# Designing a minibinder against a Cryptosporangium cupin domain-containing protein

The starting design is a helical minibinder of 67 residues. It lays its third helix across a short helix and neighbouring loops of the target, a cupin domain-containing protein from Cryptosporangium, with its second helix supporting the contact.

Target sequence, possibly one domain of the protein: MLDYPEPYLLAPSALTPTALRERASSVVIDDAVLAALPVGGAVELRGNFLYDAWLVNLGPDAASDLHAHEAGYGAVAVVSGALRETRASRDGLDERVVLPGAAVTTRPGDTHRLTVEGAGAVAVYLASPPRGAAPRIVTSASAVPVVPAAAV

Starting design: SIYDKLTEEEKKELIKKGEKGYESGDQTEYLEELEKISKKKGLSEDEAQILLVDVYLMIEDEIKARQ

Structure prediction before any mutation:
């Protein structure tokens, strides 16, 4: 006779934003990898069945866009330099600067943009479930404007 | 870390099932063992997922070190 208590099953298809943030912030980057990564470049880091990971070297004009209809969960942890996050809210746009040791997360349906604050940044990008592709990086001039999130 | 707070018996069983899952590509026993430990220790979903990933990466590192 199976005794089946209240389900507390891990969802194997995706990590929570908190777990993704923790994982992203815990990635240790070899100095040789950092030295070999040119501005504008990206290198895939070790991933697994729950997430993929990329190290990205962002020049001062770089941006990454996440739209309200993007699937999955994400985390971006700053390794060096600084990013500026612009996030849609009910009444407009909220901005914050993300420094080394800090990270931002996204959920399905979130809309935000990350731009470089200053001369450059190196950041770790995680996606769960795995996307199988590098993060889309554009120039700030060509980035799609952040719009308020639709009601879910 | 949450892993360091596990008993030696819990660590041993989790590693055993995790290595089996890594080698086979079937994570069922690993996820079940992790859920068992998580409920026993009263871990939140976030804590359980952090433990899951940390142990999986440790197992992968150990297996690759043996190559």
């Amino acid at each position: 006779m199976l005794d089946y208590p209240e389900p507390y099953l891990l969802a194997p298809s995706a990590l929570t934003p908190t777990a993704l943030r923790e994982r992203a912030s815990s990635v240790v980057i070899d100095d040789a990898v950092l030295a070999a990564l040119p501005v504008g470049g990206a290198v895939e880091l070790r991933g697994n069945f729950l997430y993929d990971a990329w190290l990205v070297n962002l020049g001062p004009d770089a941006a990454s866009d996440l739209h309200a209809h993007e699937a999955g969960y994400g985390a971006v942890a700053v390794v060096s330099g600084a990013l500026r996050e612009t996030r849609a809210s009910r009444d407009g746009l909220d901005e914050r600067v993300v420094l080394p040791g800090a990270a931002v997360t996204t959920r399905p349906g979130d809309t935000h943009r990350l731009t470089v604050e200053g001369a450059g940044a190196v950041a770790v990008y995680l996606a769960s479930p795995p996307r199988g592709a590098a993060p889309r990086i554009v120039t700030s001039a060509s980035a799609v404007p952040v719009v308020p999130a639709a009601a879910v | 870390s949450i892993y360091d707070k596990l008993t030696e018996e819990e660590k041993k069983e989790l590693i055993k099932k995790g290595e089996k899952g890594y080698e086979s590509g079937d994570q069922t026993e690993y996820l079940e063992e992790l859920e068992k430990i998580s409920k026993k220790k009263g871990l939140s979903e976030d804590e359980a997922q952090i433990l899951l990933v940390d142990v999986y990466l440790m197992i992968e590192d150990e297996i690759k070190a043996r190559q």

Binder helix 3 runs from the target's Thr16 and Thr18, past Leu15 and Leu50, to Arg23 and Arg46. Helix 2 meets the target's Glu6 to Leu10. All structures and binding changes here are computed predictions, and none has been observed experimentally. Each trial mutates the binder and is compared with the current lead, initially the starting design.

## Helix 3 and its surroundings

Q: Trial 1 combines Leu43Thr, Leu52Gln and Asp54Ala. Leu43 has no steady target contact, Leu52 rests on target Leu10 and Leu50, and Asp54 forms a salt bridge with target Arg23. What happens?

A: The set is predicted to be very damaging. Gln52 keeps only target Leu50, the salt bridge disappears, and Thr43 stays uninvolved. A polar side chain probably suits the leucine patch poorly.

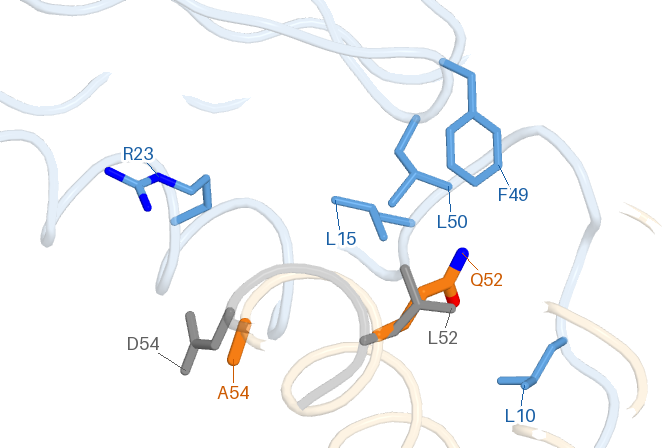
Leu52Gln and Asp54Ala near target Leu10, Arg23 and Leu50, with old side chains gray, new ones orange and target residues blue. Throughout, dashed lines are the polar contacts of just the one model drawn; the text goes by what most predictions agree on, which may be fewer bonds.

Q: Trial 2 makes Leu43Met, Gln49Arg and Val53Gln. Away from the idle Leu43, Gln49 hydrogen-bonds to target Ala14 and Thr16, and Val53 contacts target Leu15, Arg23 and Tyr51. How does it fare?

A: These mutations are predicted to be damaging. The binder shifts: Arg49 only grazes target Ser13, Gln53 bonds to the target's Ala14 backbone, and Asp46 loses its bonds to target Thr16 and Thr18. Arginine may be too long here.

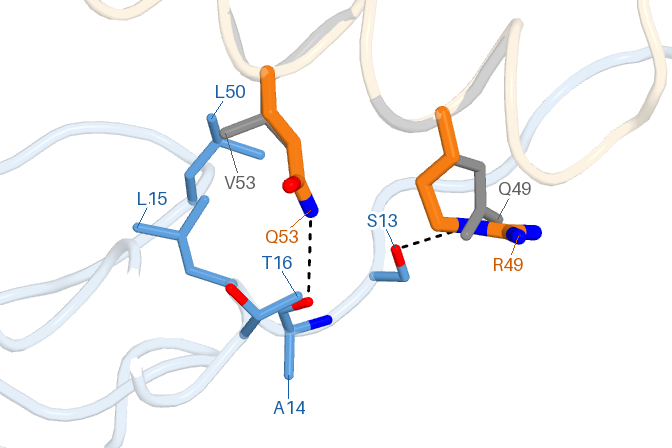
Val53Gln and Gln49Arg near target Ser13, Ala14, Leu15 and Thr16, with the old binder laid onto the new pose.

Q: Trial 3 shortens two side chains through Gln27Asn and Glu60Asp. Gln27 lies on target Phe49, and Glu60 pairs with target Arg46. Does length matter?

A: Shortening both is predicted to be damaging. Each keeps its partner, so the contacts do not explain the result.

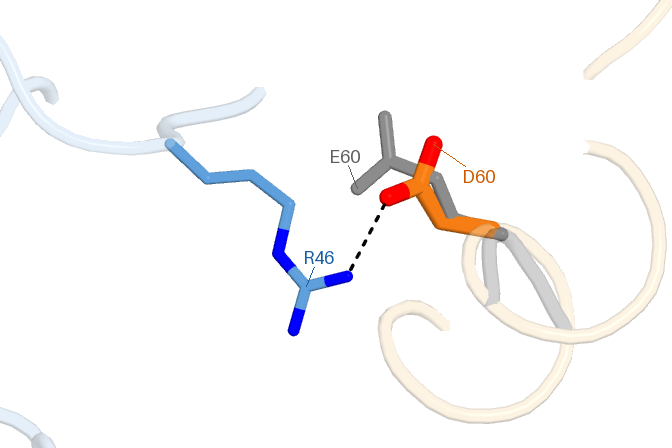
Glu60Asp beside target Arg46.

Q: Trial 4 tries Leu31Lys, Leu43Ile and Leu52Lys. Leu31 brushes target Leu10 and Pro12, Leu43 has no partner, and Leu52 covers target Leu10 and Leu50. What follows?

A: The change is predicted to be severely damaging, leaving no reliable placement of the binder. Burying lysines against this nonpolar surface is probably costly.

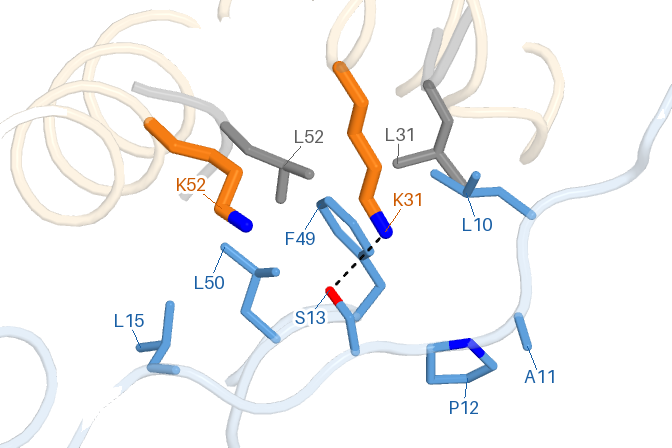
Leu52Lys and Leu31Lys near target Leu10, Pro12 and Leu50.

Q: Trial 5 makes Lys39Ser and Asp46Trp. Lys39 bonds to the target's Glu6 backbone and touches its Tyr8, while Asp46 hydrogen-bonds to target Thr16 and Thr18. What is the effect?

A: This pair is predicted to be damaging. Ser39 loses contact, and Trp46 spreads over target Thr18, Ala19 and Glu22. The added packing apparently fails to repay the lost hydrogen bonds.

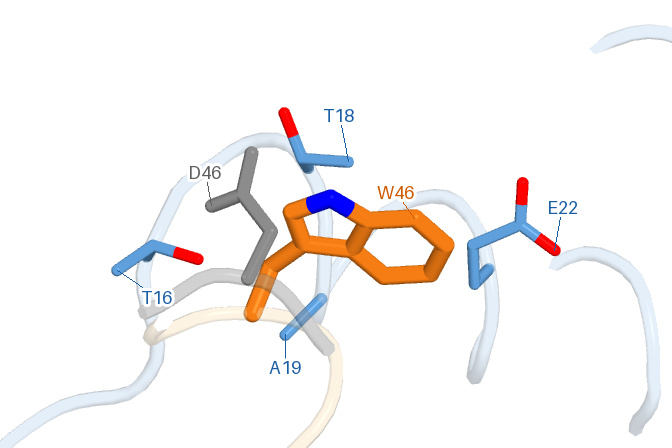
Asp46Trp near target Thr16, Thr18, Ala19 and Glu22.

Q: Trial 6 brings Asp46Ser and Leu57Ala, replacing the partner of the target's threonines and a leucine that leans on target Arg23. How do smaller residues do?

A: They are predicted to be highly damaging, and no dependable pose emerges. Trimming both may loosen helix 3 at each end.

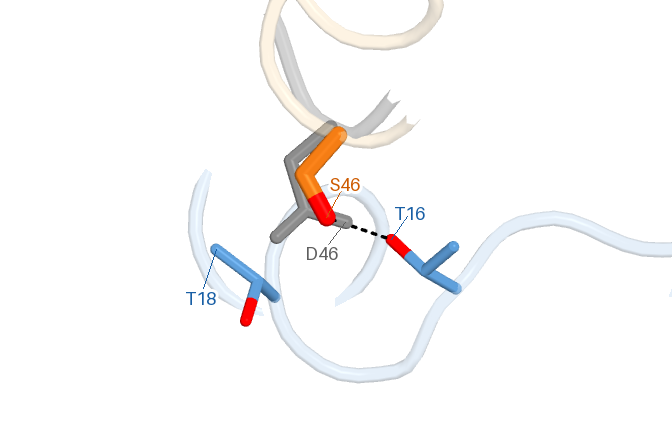
Asp46Ser beside target Thr16 and Thr18.

## Helix 2 and its neighbours on helix 3

Q: Trial 7 pairs Leu31Phe with Tyr56Asn. Leu31 skims target Leu10 and Pro12, and Tyr56 lies against target Asn48 and Phe49. What results?

A: Together they are predicted to be very damaging, with the binder's position left uncertain. Removing the ring at 56 may cost useful packing, though Phe31 could also contribute.

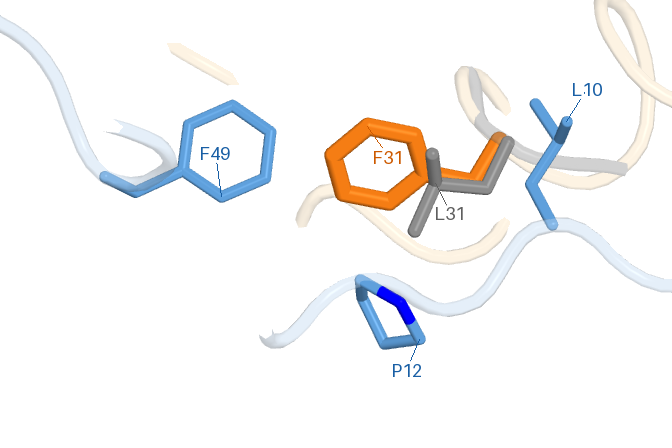
Leu31Phe near target Leu10, Pro12 and Phe49, with the variant laid onto the earlier pose.

Q: Trial 8 makes Lys39Tyr and Glu45Leu. Lys39 contacts target Glu6 and Tyr8, and Glu45 touches target Thr16. Do these charges matter?

A: The swap is predicted to be tolerated, with no real change, and the current lead stays. Tyr39 reaches target Tyr4, and Leu45 still meets target Thr16. Neither charge seems essential.

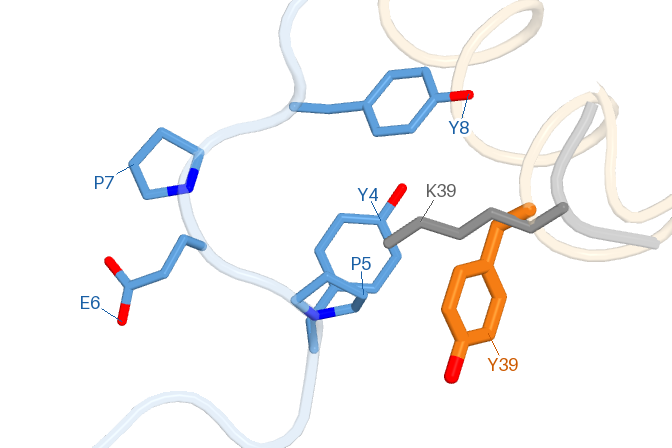
Lys39Tyr near target Tyr4, Glu6 and Tyr8.

Q: Trial 9 combines Leu31Tyr, Gln49Ser and Leu57Glu. Leu31 grazes target Leu10 and Pro12, Gln49 engages target Ala14 through Thr16, and Leu57 touches target Arg23. What happens?

A: The trio is predicted to be advantageous and becomes the current lead. In a shifted pose, Tyr31 meets target Phe49, and Ser49 retains the bond to the target's Thr16 backbone. Glu57 forms salt bridges with target Arg23 and Arg46 and a hydrogen bond with target Tyr51. Val53 and Tyr56 gain target Leu50, so the helix may sit better, but no single mutation can take the credit.

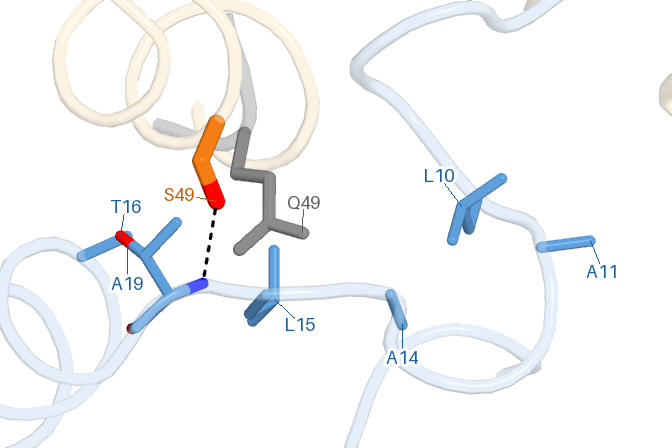
Gln49Ser near target Ala14, Leu15 and Thr16.

Q: Trial 10 makes Tyr30Phe, Val55Leu and Glu57Asp. Tyr30 brushes target Phe49, Val55 has no steady contact, and Glu57 engages target Arg23, Arg46 and Tyr51. What do these conservative changes do?

A: They are predicted to be severely damaging, and the binder finds no convincing pose. Aspartate may fit less well, or Leu55 may disturb the binder's own packing.

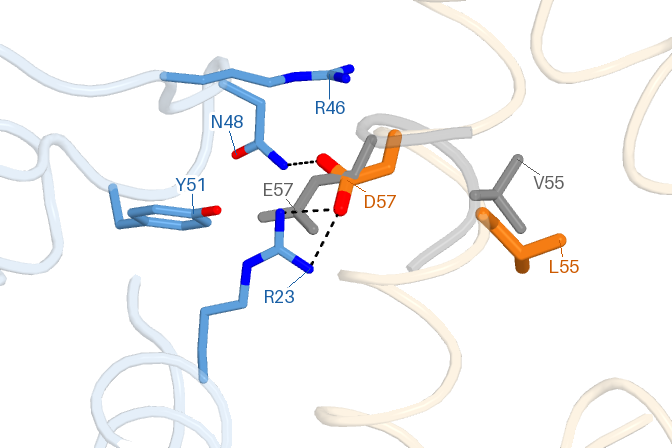
Glu57Asp and Val55Leu, with target Arg23, Arg46 and Tyr51.

Q: Trial 11 tries Gln27Asn and Glu35Met. Gln27 touches target Phe49, while Glu35 now has no steady partner. What is the result?

A: The pair is predicted to be advantageous, and both enter the current lead. Asn27 keeps target Phe49, Tyr31 leaves it, Met35 makes no lasting contact, and Asp54 regains target Arg23. These contacts offer no clear explanation, though Asn27's presence here casts suspicion on Glu60Asp in trial 3.

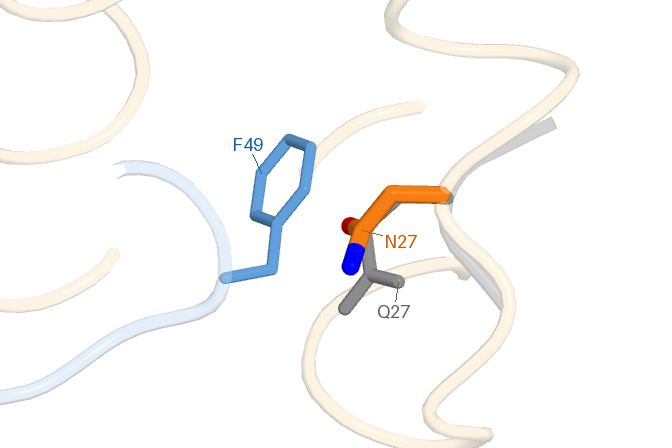
Gln27Asn beside target Phe49.

## The target's arginines and flanking loops

Q: Trial 12 makes Asp54Asn and Glu57Leu. Asp54 pairs with target Arg23, and Glu57 with target Arg23, Arg46 and Tyr51. What does removing both charges do?

A: It is predicted to be advantageous, and both mutations join the current lead. The pose shifts, Asn54 loses contact, and Leu57 packs on both target arginines while its backbone bonds to target Arg46. Covering their hydrocarbon stems may be worth more than exposed salt bridges.

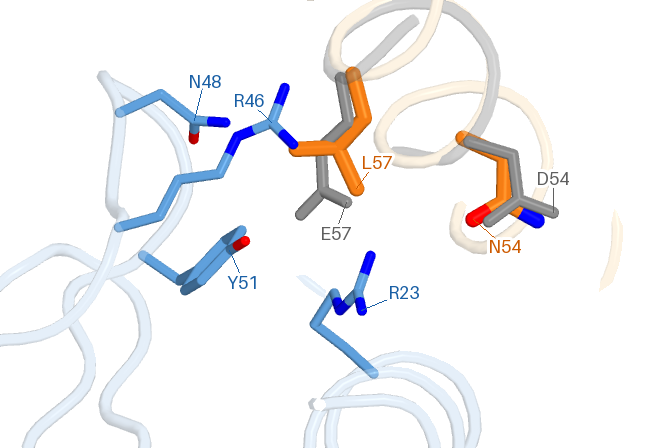
Glu57Leu and Asp54Asn near target Arg23, Arg46 and Tyr51.

Q: Trial 13 combines Tyr31Phe and Leu57Asp. Tyr31 now bonds to the target's Tyr8 backbone and rests on its Pro12, while Leu57 covers the target arginines. How does it compare?

A: The combination is predicted to be damaging. Phe31 touches target Ala11, and Asp57 pairs with both arginines and bonds to target Asn48 and Tyr51. These polar contacts may not offset the cost of shedding water and losing Tyr31's hydroxyl.

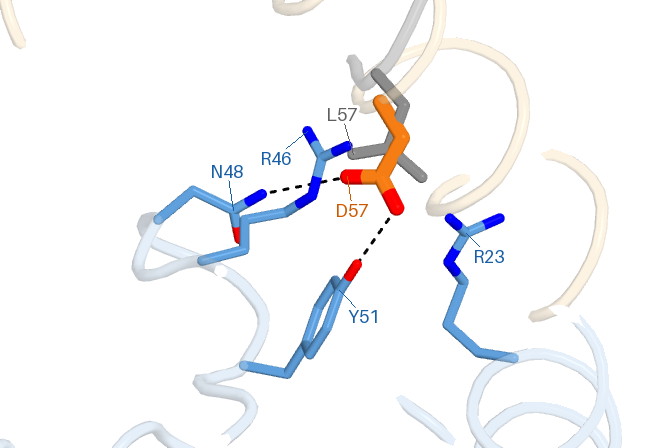
Leu57Asp among target Arg23, Arg46, Asn48 and Tyr51.

Q: Trial 14 makes Ser44Tyr and Leu52Tyr. Ser44 has no steady contact, and Leu52 touches target Leu50. What do two rings do?

A: They are predicted to be tolerated, bringing no gain, and are not kept. Tyr44 grazes target Tyr8. Tyr52 contacts target Leu10, Pro12, Phe49 and Leu50 and bonds to the Pro12 backbone, suggesting room for a large, mostly nonpolar residue.

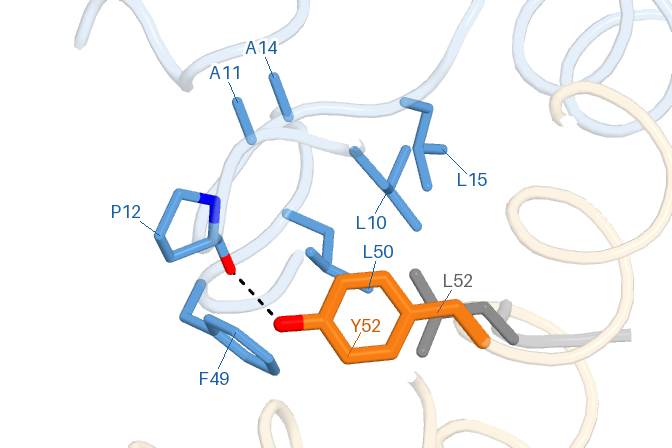
Leu52Tyr near target Leu10, Pro12, Phe49 and Leu50.

Q: Trial 15 pairs Tyr31Phe with Ala48Gln. Tyr31 holds target Tyr8 and Pro12, whereas Ala48 has no partner. What follows?

A: The mutations are predicted to be damaging. Phe31 touches target Tyr8, Pro12, Ser13 and Phe49 without the hydrogen bond, and Tyr30 leaves target Phe49. Gln48 makes no steady contact, so the missing hydroxyl is the likelier cause.

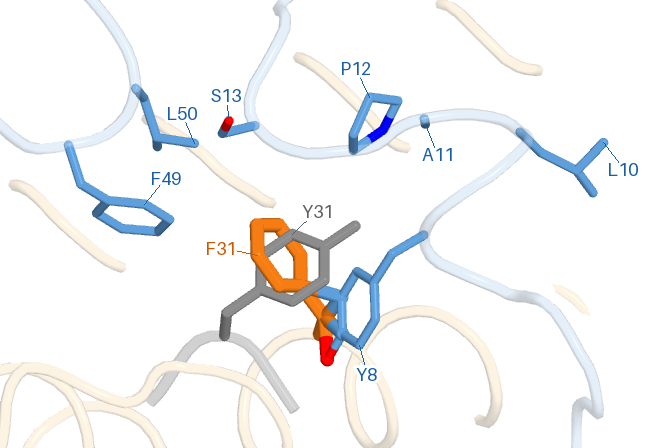
Tyr31Phe near target Tyr8, Pro12, Ser13 and Phe49.

Q: Trial 16 makes Lys39His and Gly42Tyr. Lys39 now forms a salt bridge with target Glu6, and Gly42 sits in a binder loop without steady target contact. What happens?

A: This is predicted to be highly damaging, with no trustworthy pose. Since trial 8 tolerates losing Lys39, the loop's need for a flexible glycine is a plausible explanation.

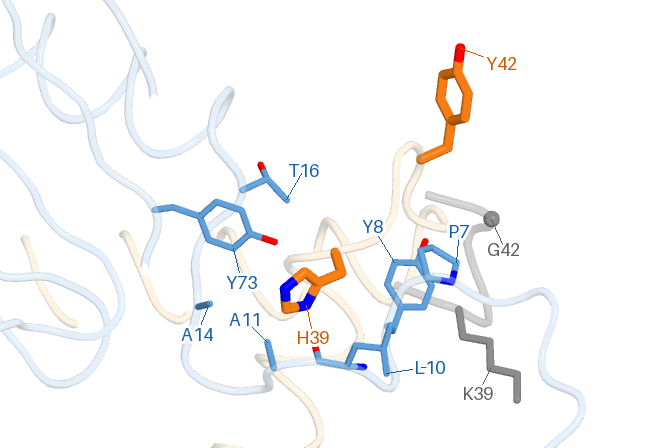
Lys39His and Gly42Tyr, with target Pro7, Tyr8 and Leu10, the variant laid onto the earlier pose.

Q: Trial 17 tries Asp46Glu and Leu57Ile. Asp46 bonds to target Thr16 and Thr18, and Leu57 contacts target Arg23 and Arg46. Are close relatives interchangeable?

A: The exchange is predicted to be damaging. Glu46 keeps both threonine bonds, but Ile57 trades target Arg46 for Tyr51. Side-chain shape probably matters at one or both positions.

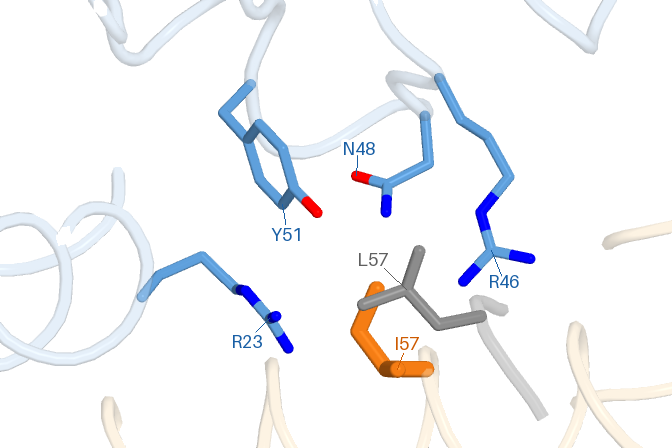
Leu57Ile near target Arg23, Arg46 and Tyr51.

Q: Trial 18 makes Tyr31Phe, Ser49Gln and Tyr56Phe. Tyr31 engages target Tyr8 and Pro12, Ser49 target Thr16, and Tyr56 target Asn48 and Phe49. How does it fare?

A: The set is predicted to be very damaging. Gln49 recovers target Ala14, Phe56 keeps its partners, and Phe31 moves to target Phe49. Asn27 and Tyr30 lose that residue, and Leu52 loses target Leu50, suggesting poorer overall seating.

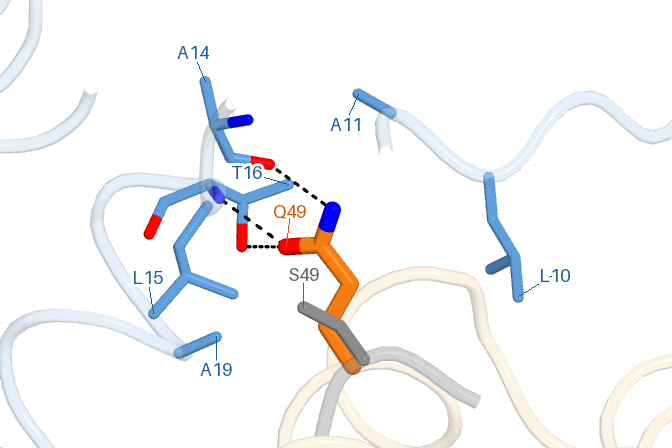
Ser49Gln near target Ala14, Leu15 and Thr16.

Q: Trial 19 combines Met35Lys, Leu43Val and Leu57Glu. Met35 now rests on target Tyr8, Leu43 has no partner, and Leu57 covers the target arginines. What results?

A: These changes are predicted to be severely damaging. Lys35 loses contact, Val43 makes none, and Glu57 bonds to target Arg23 and Tyr51. Because glutamate belongs to the improvement in trial 9, the mutations at 35 and 43 may bear much of the cost.

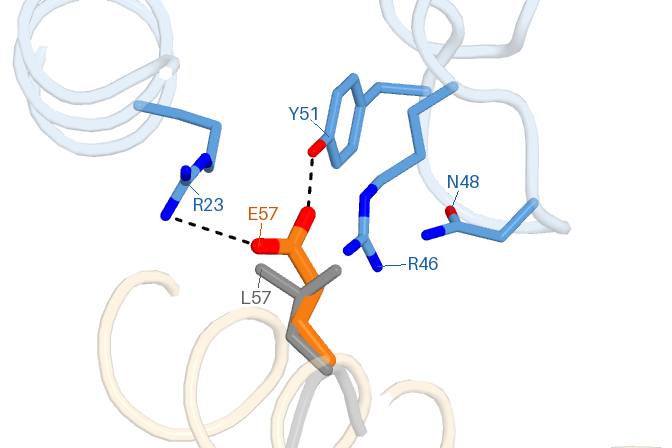
Leu57Glu near target Arg23, Arg46 and Tyr51.

## What this target wants

The best design comes from trial 12. It carries Gln27Asn, Leu31Tyr, Glu35Met, Gln49Ser and Asp54Asn, with Leu57 restored, and is predicted to bind far better than the start through a confidently modelled interface.

Final design: SIYDKLTEEEKKELIKKGEKGYESGDNTEYYEELMKISKKKGLSEDEASILLVNVYLMIEDEIKARQ

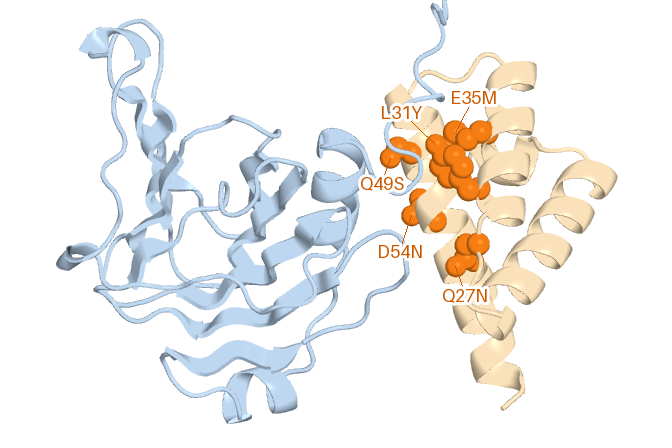
The final complex, with the target pale blue, the binder pale orange and side chains that differ from the start as orange spheres.

Since mutations come in groups, individual preferences remain inferences. On binder helix 3, the predictions favor Asp46 and a small Ser49 to hydrogen-bond at the target's threonines. The middle suits mostly nonpolar side chains: leucine or tyrosine at 52 and Val53 by target Leu50, and Tyr56 by target Phe49. At the target's arginines, they favor Leu57 for packing and Glu60 and Asp61 for salt bridges, with no charge needed at 54. On helix 2, they favor Tyr31 and Met35 against target Tyr8.

The predictions discourage glutamine or lysine at 52, phenylalanine at 31, aspartate at 57, and replacing Asp46 or the loop's Gly42. Extra contacts alone do not reliably improve predicted binding.